The starting design is a nanobody (VHH) of 121 residues directed at 3-hydroxybutyryl-CoA dehydrogenase from Gammaproteobacteria, possibly one domain of the enzyme.

Target: MAESNAAIQSAAIIGAGTMGRGIAYLFAQKGIRTVLYNRNGNTLNQAREYIAQDLNKKVEQGKIALQDKGAVLANLMFTSVFEAIADSELVIETIAEQEQTKLEVLAAIAAVVKPEHADRHQYLLTVA

Starting design: QVQLQESGGGLVQAGGSLRLSCAASGTDFEILVMGWYRQAPGKEREFVAAITSDGNTDYADSVKGRFTISRDNAKNTVYLQMNSLKPEDTAVYYCAVIVLPRGTRPLDLYWGQGTQVTVSS

Predicted structure:
Amino acid sequence: MAESNAAIQSAAIIGAGTMGRGIAYLFAQKGIRTVLYNRNGNTLNQAREYIAQDLNKKVEQGKIALQDKGAVLANLMFTSVFEAIADSELVIETIAEQEQTKLEVLAAIAAVVKPEHADRHQYLLTVA
Amino acid sequence: QVQLQESGGGLVQAGGSLRLSCAASGTDFEILVMGWYRQAPGKEREFVAAITSDGNTDYADSVKGRFTISRDNAKNTVYLQMNSLKPEDTAVYYCAVIVLPRGTRPLDLYWGQGTQVTVSS
């Protein structure tokens, strides 16, 4: 069914591996406020450095201005606090594949997101 | 508005191949993420594969090495090449896209209507 839940102005990405950080970076470049969540803080630091390095390369190449780098980074929140996803309108999960883990993650998302977002396709499950 | 047209499903013998297509059409938009999901009767919808606009791909463990996702940006089309098909791959396959309509910041999420894949033993 090709039906839209328009006005998704904020997103949360659960999992900061290659796919998750890539999606978060892509969204931030398009001006979407994006929370990148990961339990492991080292993985978050690696994602932050990867994004910063790629932005620096683009500034060096003249593809974006220095102020554009700042704007992209301002769209990103790197966090290990799961409750930070509470205000996000779209939640993309990139770490869970097993059925039991999926149910645990869905329940945790439901516990923290706002009720008005819970039944408007607020999440899309992916596996990384 | 974006419309999705899925195609390529059908009946195939185990060990065979199918190629699914999902073409996105509509007024000005940029596709950021495209993916495939599947749902077998009595089961929850599960992730199969995804590709981002800059070419990053990911796959469910159950299909790695057998399925390949690709996209043609000029045609706004995503493909799923499914090789070495097994009866366990039988499901309705759904295309999903996350788009950014030109001139706006809100993202839109669209789902296709699904295409049946049946793998006989």

Numbering is sequential along each chain, with no antibody scheme applied. The nanobody's CDR1 and CDR3 meet the target's helical Phe27 and Lys30, and CDR3 also runs along the N-terminal loop around Ile8. CDR2 lies against the target's Met19, while the framework covers the C-terminal stretch from Leu125 to Val127 and reaches Glu97.

All structures and outcomes here are computed, not measured. Each round makes a substitution in the reference, the best design so far.

## Round 1: S53G

Ser53 in CDR2 only grazes the target's Leu26. For S53G, the predicted result is a loss of binding relative to the reference. Gly53 holds no steady contact. Elsewhere, the binder's Phe47 gains the target's Leu125, Tyr110 gains Asn5, and a like-charge approach between Asp61 and the target's Glu97 disappears. These changes do not explain the loss, though glycine may loosen CDR2.

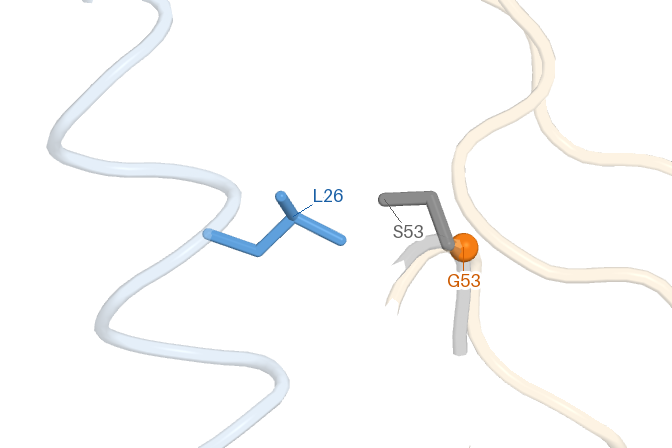
S53G near the target's Leu26, with the old side chain gray, the new one orange and target residues blue. These views use one predicted model apiece and draw its polar contacts as dashes; the text goes by what most predictions agree on, which may be fewer bonds.

## Round 2: L32S

Leu32 in CDR1 rests against the target's Phe27 and Lys30. With L32S included, the binder is expected to fall far short of the reference. No reliable pose emerges. Serine is probably too small and polar to cover the phenyl ring and the aliphatic stem of the lysine.

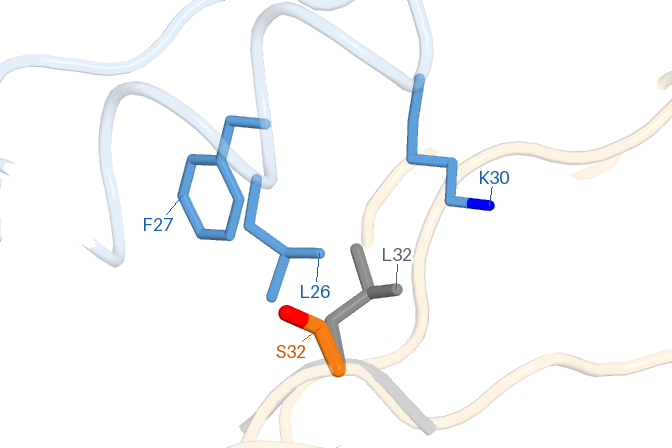
L32S overlaid on the reference pose, with the target's Leu26, Phe27 and Lys30.

## Round 3: L109S

Leu109 in CDR3 brushes the target's Glu3, Ser4, Asn5, Ile8 and Leu90. The L109S variant is predicted to bind much less avidly than the reference. It has no convincing placement on the target. Such light contacts hardly account for this, so leucine may also help hold CDR3 in shape.

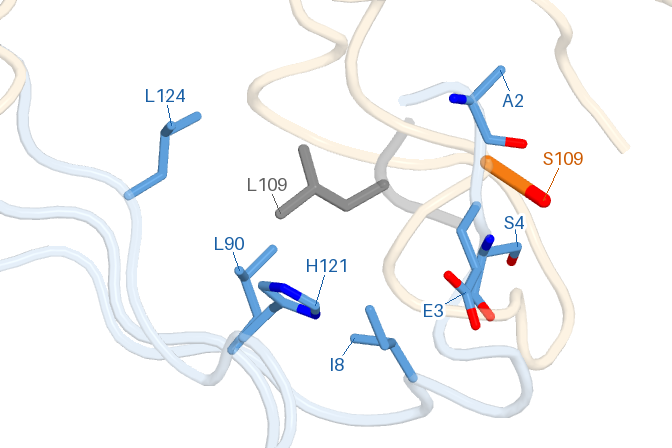
L109S overlaid on the reference pose, near the target's Glu3, Ser4, Ile8 and Leu90.

## Round 4: E30W

Glu30 in CDR1 forms a salt bridge with the target's Lys30. The computed effect of E30W is strongly affinity-reducing. The complex has no dependable pose. Tryptophan removes the lysine's charge partner and adds considerable bulk, and either could be responsible.

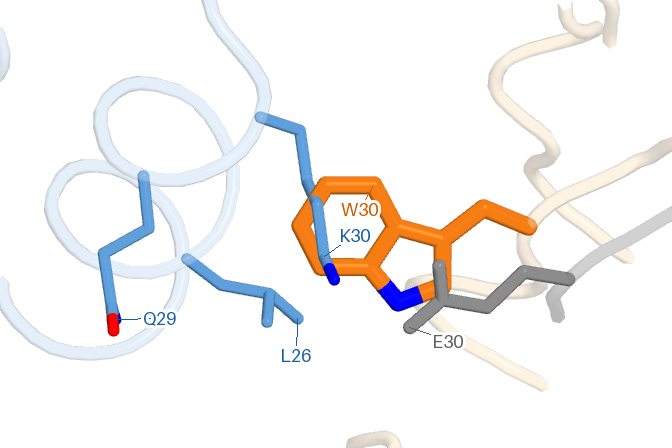
E30W overlaid on the reference pose, with the target's Leu26, Gln29 and Lys30.

## Round 5: L107W

Leu107 in CDR3 sits among the target's Ile8, Phe27 and Ile32, and shares a backbone-to-backbone hydrogen bond with Ile8. As a variant of the reference, L107W is a far weaker predicted binder. Its position on the target is unresolved. The indole is plausibly too large for this hydrophobic recess.

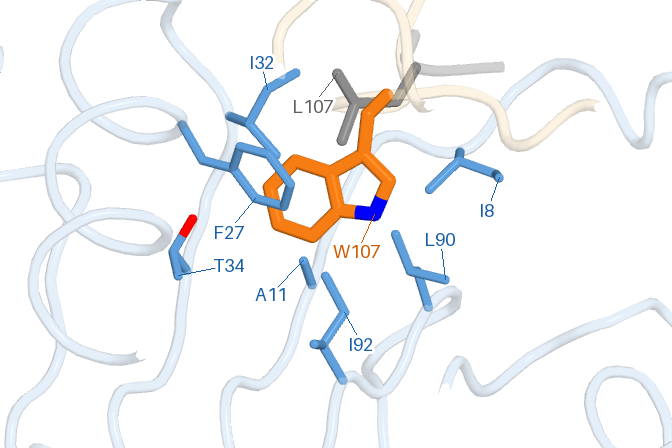
L107W overlaid on the reference pose, among the target's Ile8, Phe27, Ile32 and Leu90.

## Round 6: L109Q

This substitution replaces Leu109, with its light contacts on the target's N-terminal loop and Leu90. Modelling of L109Q gives impaired binding. The pose shifts, leaving Gln109 just touching the target's Tyr123 and Leu124. The binder's Asn56 gains a hydrogen bond to the target's Tyr50, but Leu32 loses Lys30, Asp58 loses Ala128, and Asp61 loses its backbone hydrogen bond with Glu97. Two polar replacements now suggest that position 109 needs hydrophobic character.

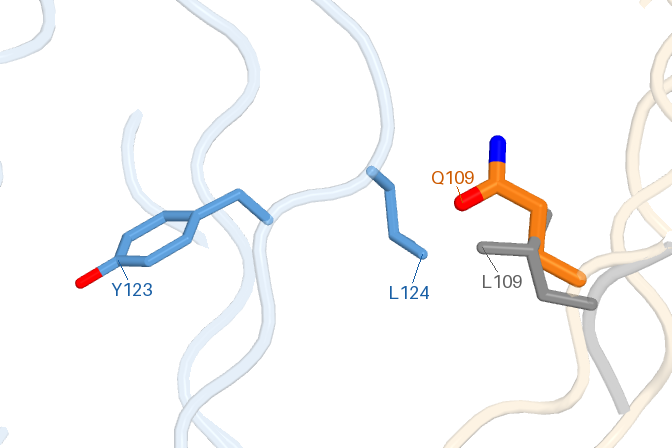
L109Q with the old binder overlaid on the new pose, beside the target's Tyr123 and Leu124.

## Round 7: P106I

Pro106 in CDR3 lies against the target's Ala7 and Gln9. For P106I, the computed result is a large loss of binding relative to the reference. No credible pose is found. A branched hydrophobic side chain may sit poorly beside this partly polar loop.

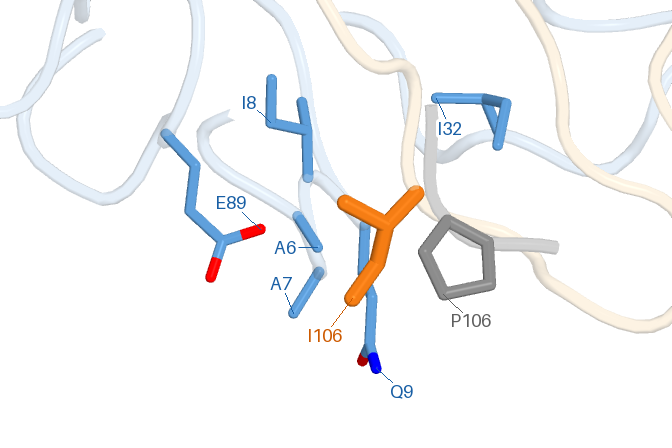
P106I overlaid on the reference pose, near the target's Ala7, Ile8 and Gln9.

## Round 8: P106R

The same Pro106, in contact with the target's Ala7 and Gln9, becomes arginine. With P106R included, the binder is expected to outbind the reference, and this variant becomes the new reference. Arg106 keeps both contacts, while the binder's Asp58 loses the target's Ala128. The contacts do not explain the gain. Arginine may lay its unbranched stem along the loop while leaving its charge in solvent.

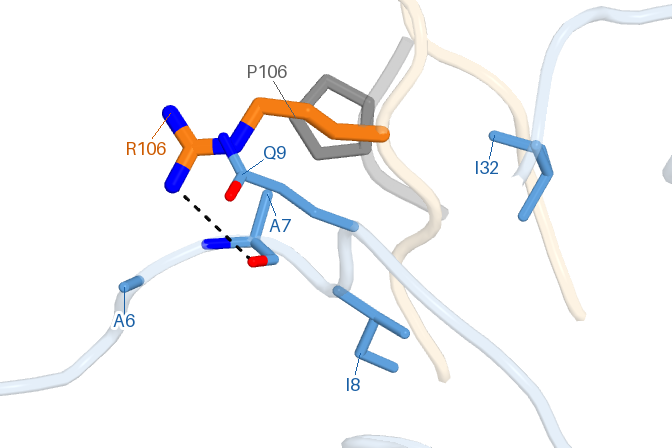
P106R beside the target's Ala7, Ile8 and Gln9.

## Round 9: R106L

Arg106 now covers the target's Ala7 and Gln9. The R106L variant is predicted to bind far less avidly than the reference. It yields no trustworthy pose. Leucine thus behaves like isoleucine, suggesting that this site accepts a compact ring or a flexible charged chain more readily than branched hydrophobic bulk.

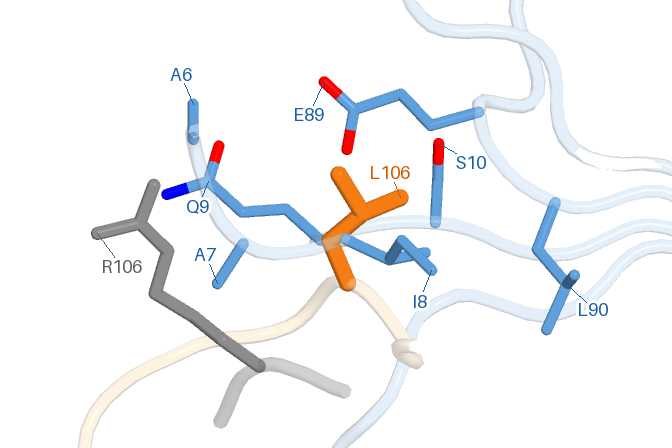
R106L overlaid on the reference pose, near the target's Ala7, Gln9 and Glu89.

## Round 10: L107H

Leu107 fills the space between the target's Ile8, Phe27 and Ile32. In the prediction, L107H is sharply affinity-reducing. The binder cannot be placed with confidence. A flat, polar imidazole is probably a poor match for these nonpolar neighbours.

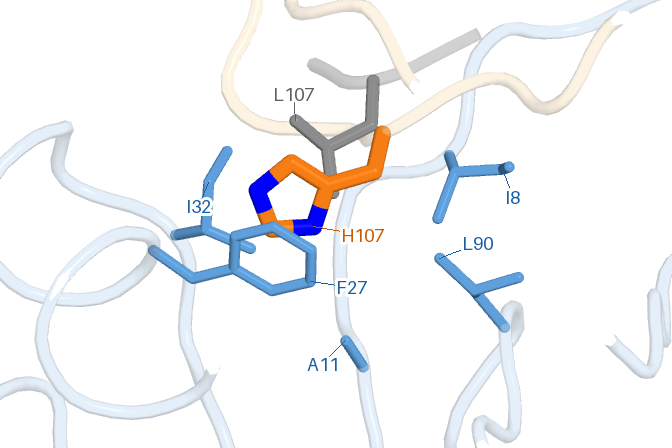
L107H overlaid on the reference pose, among the target's Ile8, Phe27 and Ile32.

## Round 11: D108Q

Asp108 in CDR3 makes only glancing contact with the target's Ala7. D108Q is modelled as about as effective a binder as the reference, which stays unchanged. Gln108 finds no lasting partner, so the original charge appears to contribute little.

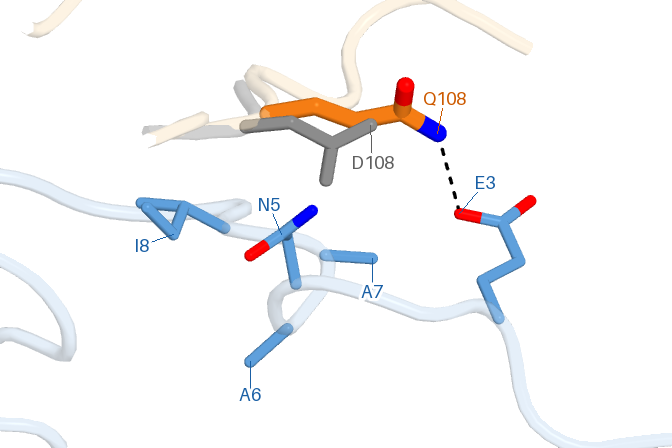
D108Q beside the target's Asn5, Ala6 and Ala7.

## Round 12: L100F

Leu100 in CDR3 leans on the target's Lys30. Modelling of L100F gives improved binding, and the substitution joins P106R in the reference. Phe100 contacts the same lysine. Its ring may cover the aliphatic stem more fully or interact favorably with the positive charge, though neither is established.

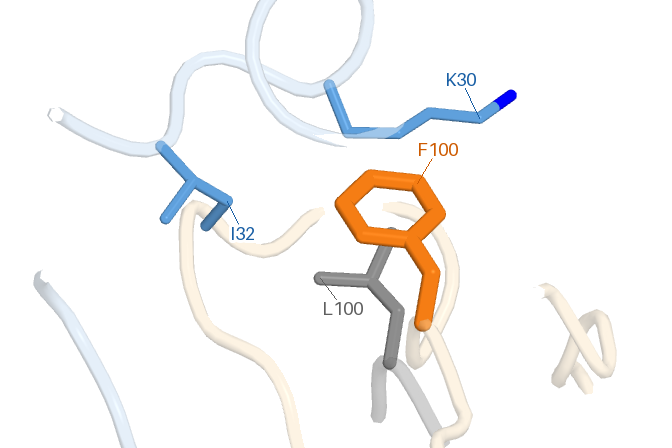
L100F with the target's Lys30 and Ile32.

## Round 13: L107Y

Leu107 is hydrogen-bonded through its backbone to the target's Ile8 and nestles against Ile8, Phe27 and Ile32. For L107Y, the predicted result is a steep loss of binding relative to the reference. No well-defined pose results. Tyrosine probably crowds the site, and its hydroxyl may be hard to satisfy there.

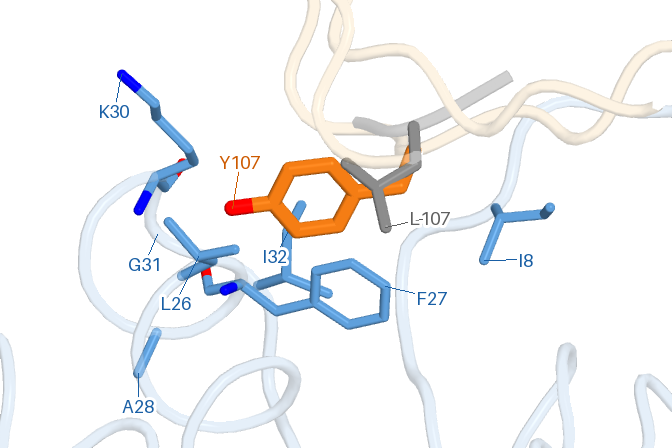
L107Y overlaid on the reference pose, with the target's Ile8, Phe27, Lys30 and Ile32.

## Round 14: D58N

In the current reference, Asp58 in CDR2 touches the target's Met19 and Val127. With D58N included, the binder is expected to outperform the reference, and the substitution is carried forward. Asn58 keeps Met19 and hydrogen-bonds to the backbone of Val127, while the binder's Thr52 gains the target's Ile23. The amide can donate a hydrogen bond where the carboxylate cannot, and a neutral group likely costs less beside hydrophobic residues.

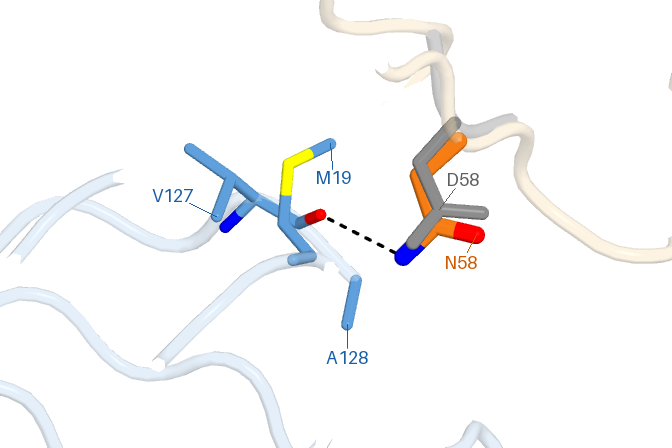
D58N with the target's Met19, Val127 and Ala128.

## Round 15: A50W

Ala50 in CDR2 sits against the target's Val127. The A50W variant is predicted to bind less avidly than the reference. Trp50 reaches Met19 and Leu125 as well as Val127, and the binder's Leu109 gains a backbone hydrogen bond with the target's Ala6. However, the binder's Val33 loses Ile23 and Phe27, and Tyr37 loses Leu125. The indole seems to win its contacts by displacing its neighbours'.

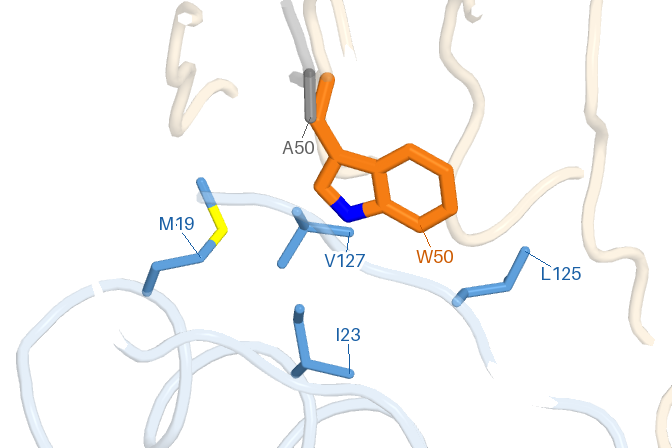
A50W among the target's Met19, Ile23, Leu125 and Val127.

## Round 16: D108V

Asp108 just skims the target's Ala7. The computed effect of D108V is roughly affinity-neutral, and the reference stands. Val108 touches the target's Asn5 without evident benefit. Acidic, amide and hydrophobic side chains fare similarly, as would fit a peripheral position.

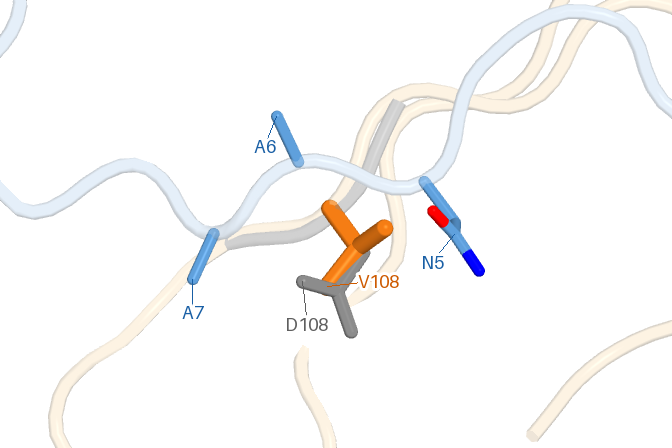
D108V beside the target's Asn5, Ala6 and Ala7.

## Round 17: L107F

Leu107 contacts the target's Ile8, Phe27 and Ile32. As a variant of the reference, L107F is a much weaker predicted binder. Phe107 keeps these contacts and the backbone hydrogen bond, and extends to Ser10, Ala11 and Leu90, while the binder's Val33 loses Phe27. Even a nonpolar ring with a wider reach does poorly, which points to shape as the common problem for aromatic residues here.

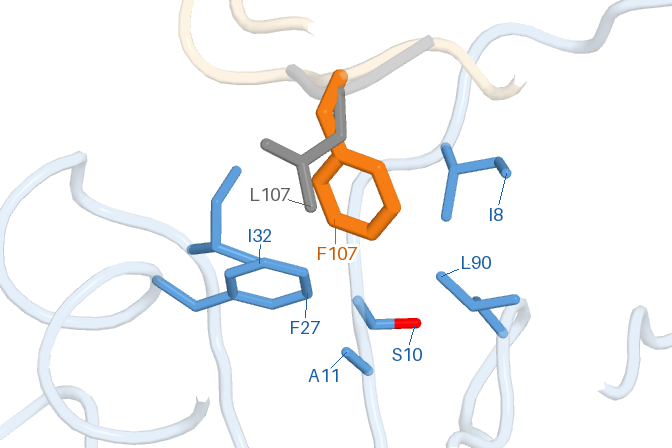
L107F among the target's Ile8, Ser10, Ala11, Phe27, Ile32 and Leu90.

## The final design

The best design is D58N/L100F/P106R, predicted to bind far better than the starting design and with a confidently modelled interface.

Final design: QVQLQESGGGLVQAGGSLRLSCAASGTDFEILVMGWYRQAPGKEREFVAAITSDGNTNYADSVKGRFTISRDNAKNTVYLQMNSLKPEDTAVYYCAVIVFPRGTRRLDLYWGQGTQVTVSS

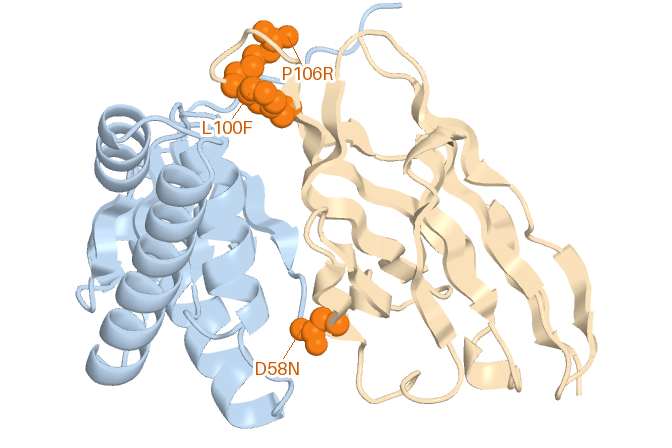
The final complex, with the target pale blue, the binder pale orange and the substituted side chains as orange spheres.

## What this target wants

The predictions favor a binder that covers the target's Phe27 and Lys30 with hydrophobic side chains and offers the lysine an acidic partner. The binder's Leu32, Phe100 and Glu30 do this. Leu107 appears to anchor CDR3 among the target's Ile8, Phe27 and Ile32. Beside it, arginine is preferred at 106 and leucine at 109, while 108 tolerates varied chemistry.

Near the target's Met19 and Val127, the predictions favor a neutral hydrogen-bond donor at binder position 58 and a small residue at 50. The framework's Tyr37 and Phe47 cover the C-terminal stretch, although neither is varied here.

They argue against aromatic rings at binder position 107, branched hydrophobic residues at 106, polar replacements at 32 or 109, tryptophan at 30 or 50, and glycine at 53. A larger side chain that reaches more of the target can still lower predicted affinity, probably by disturbing the packing around it.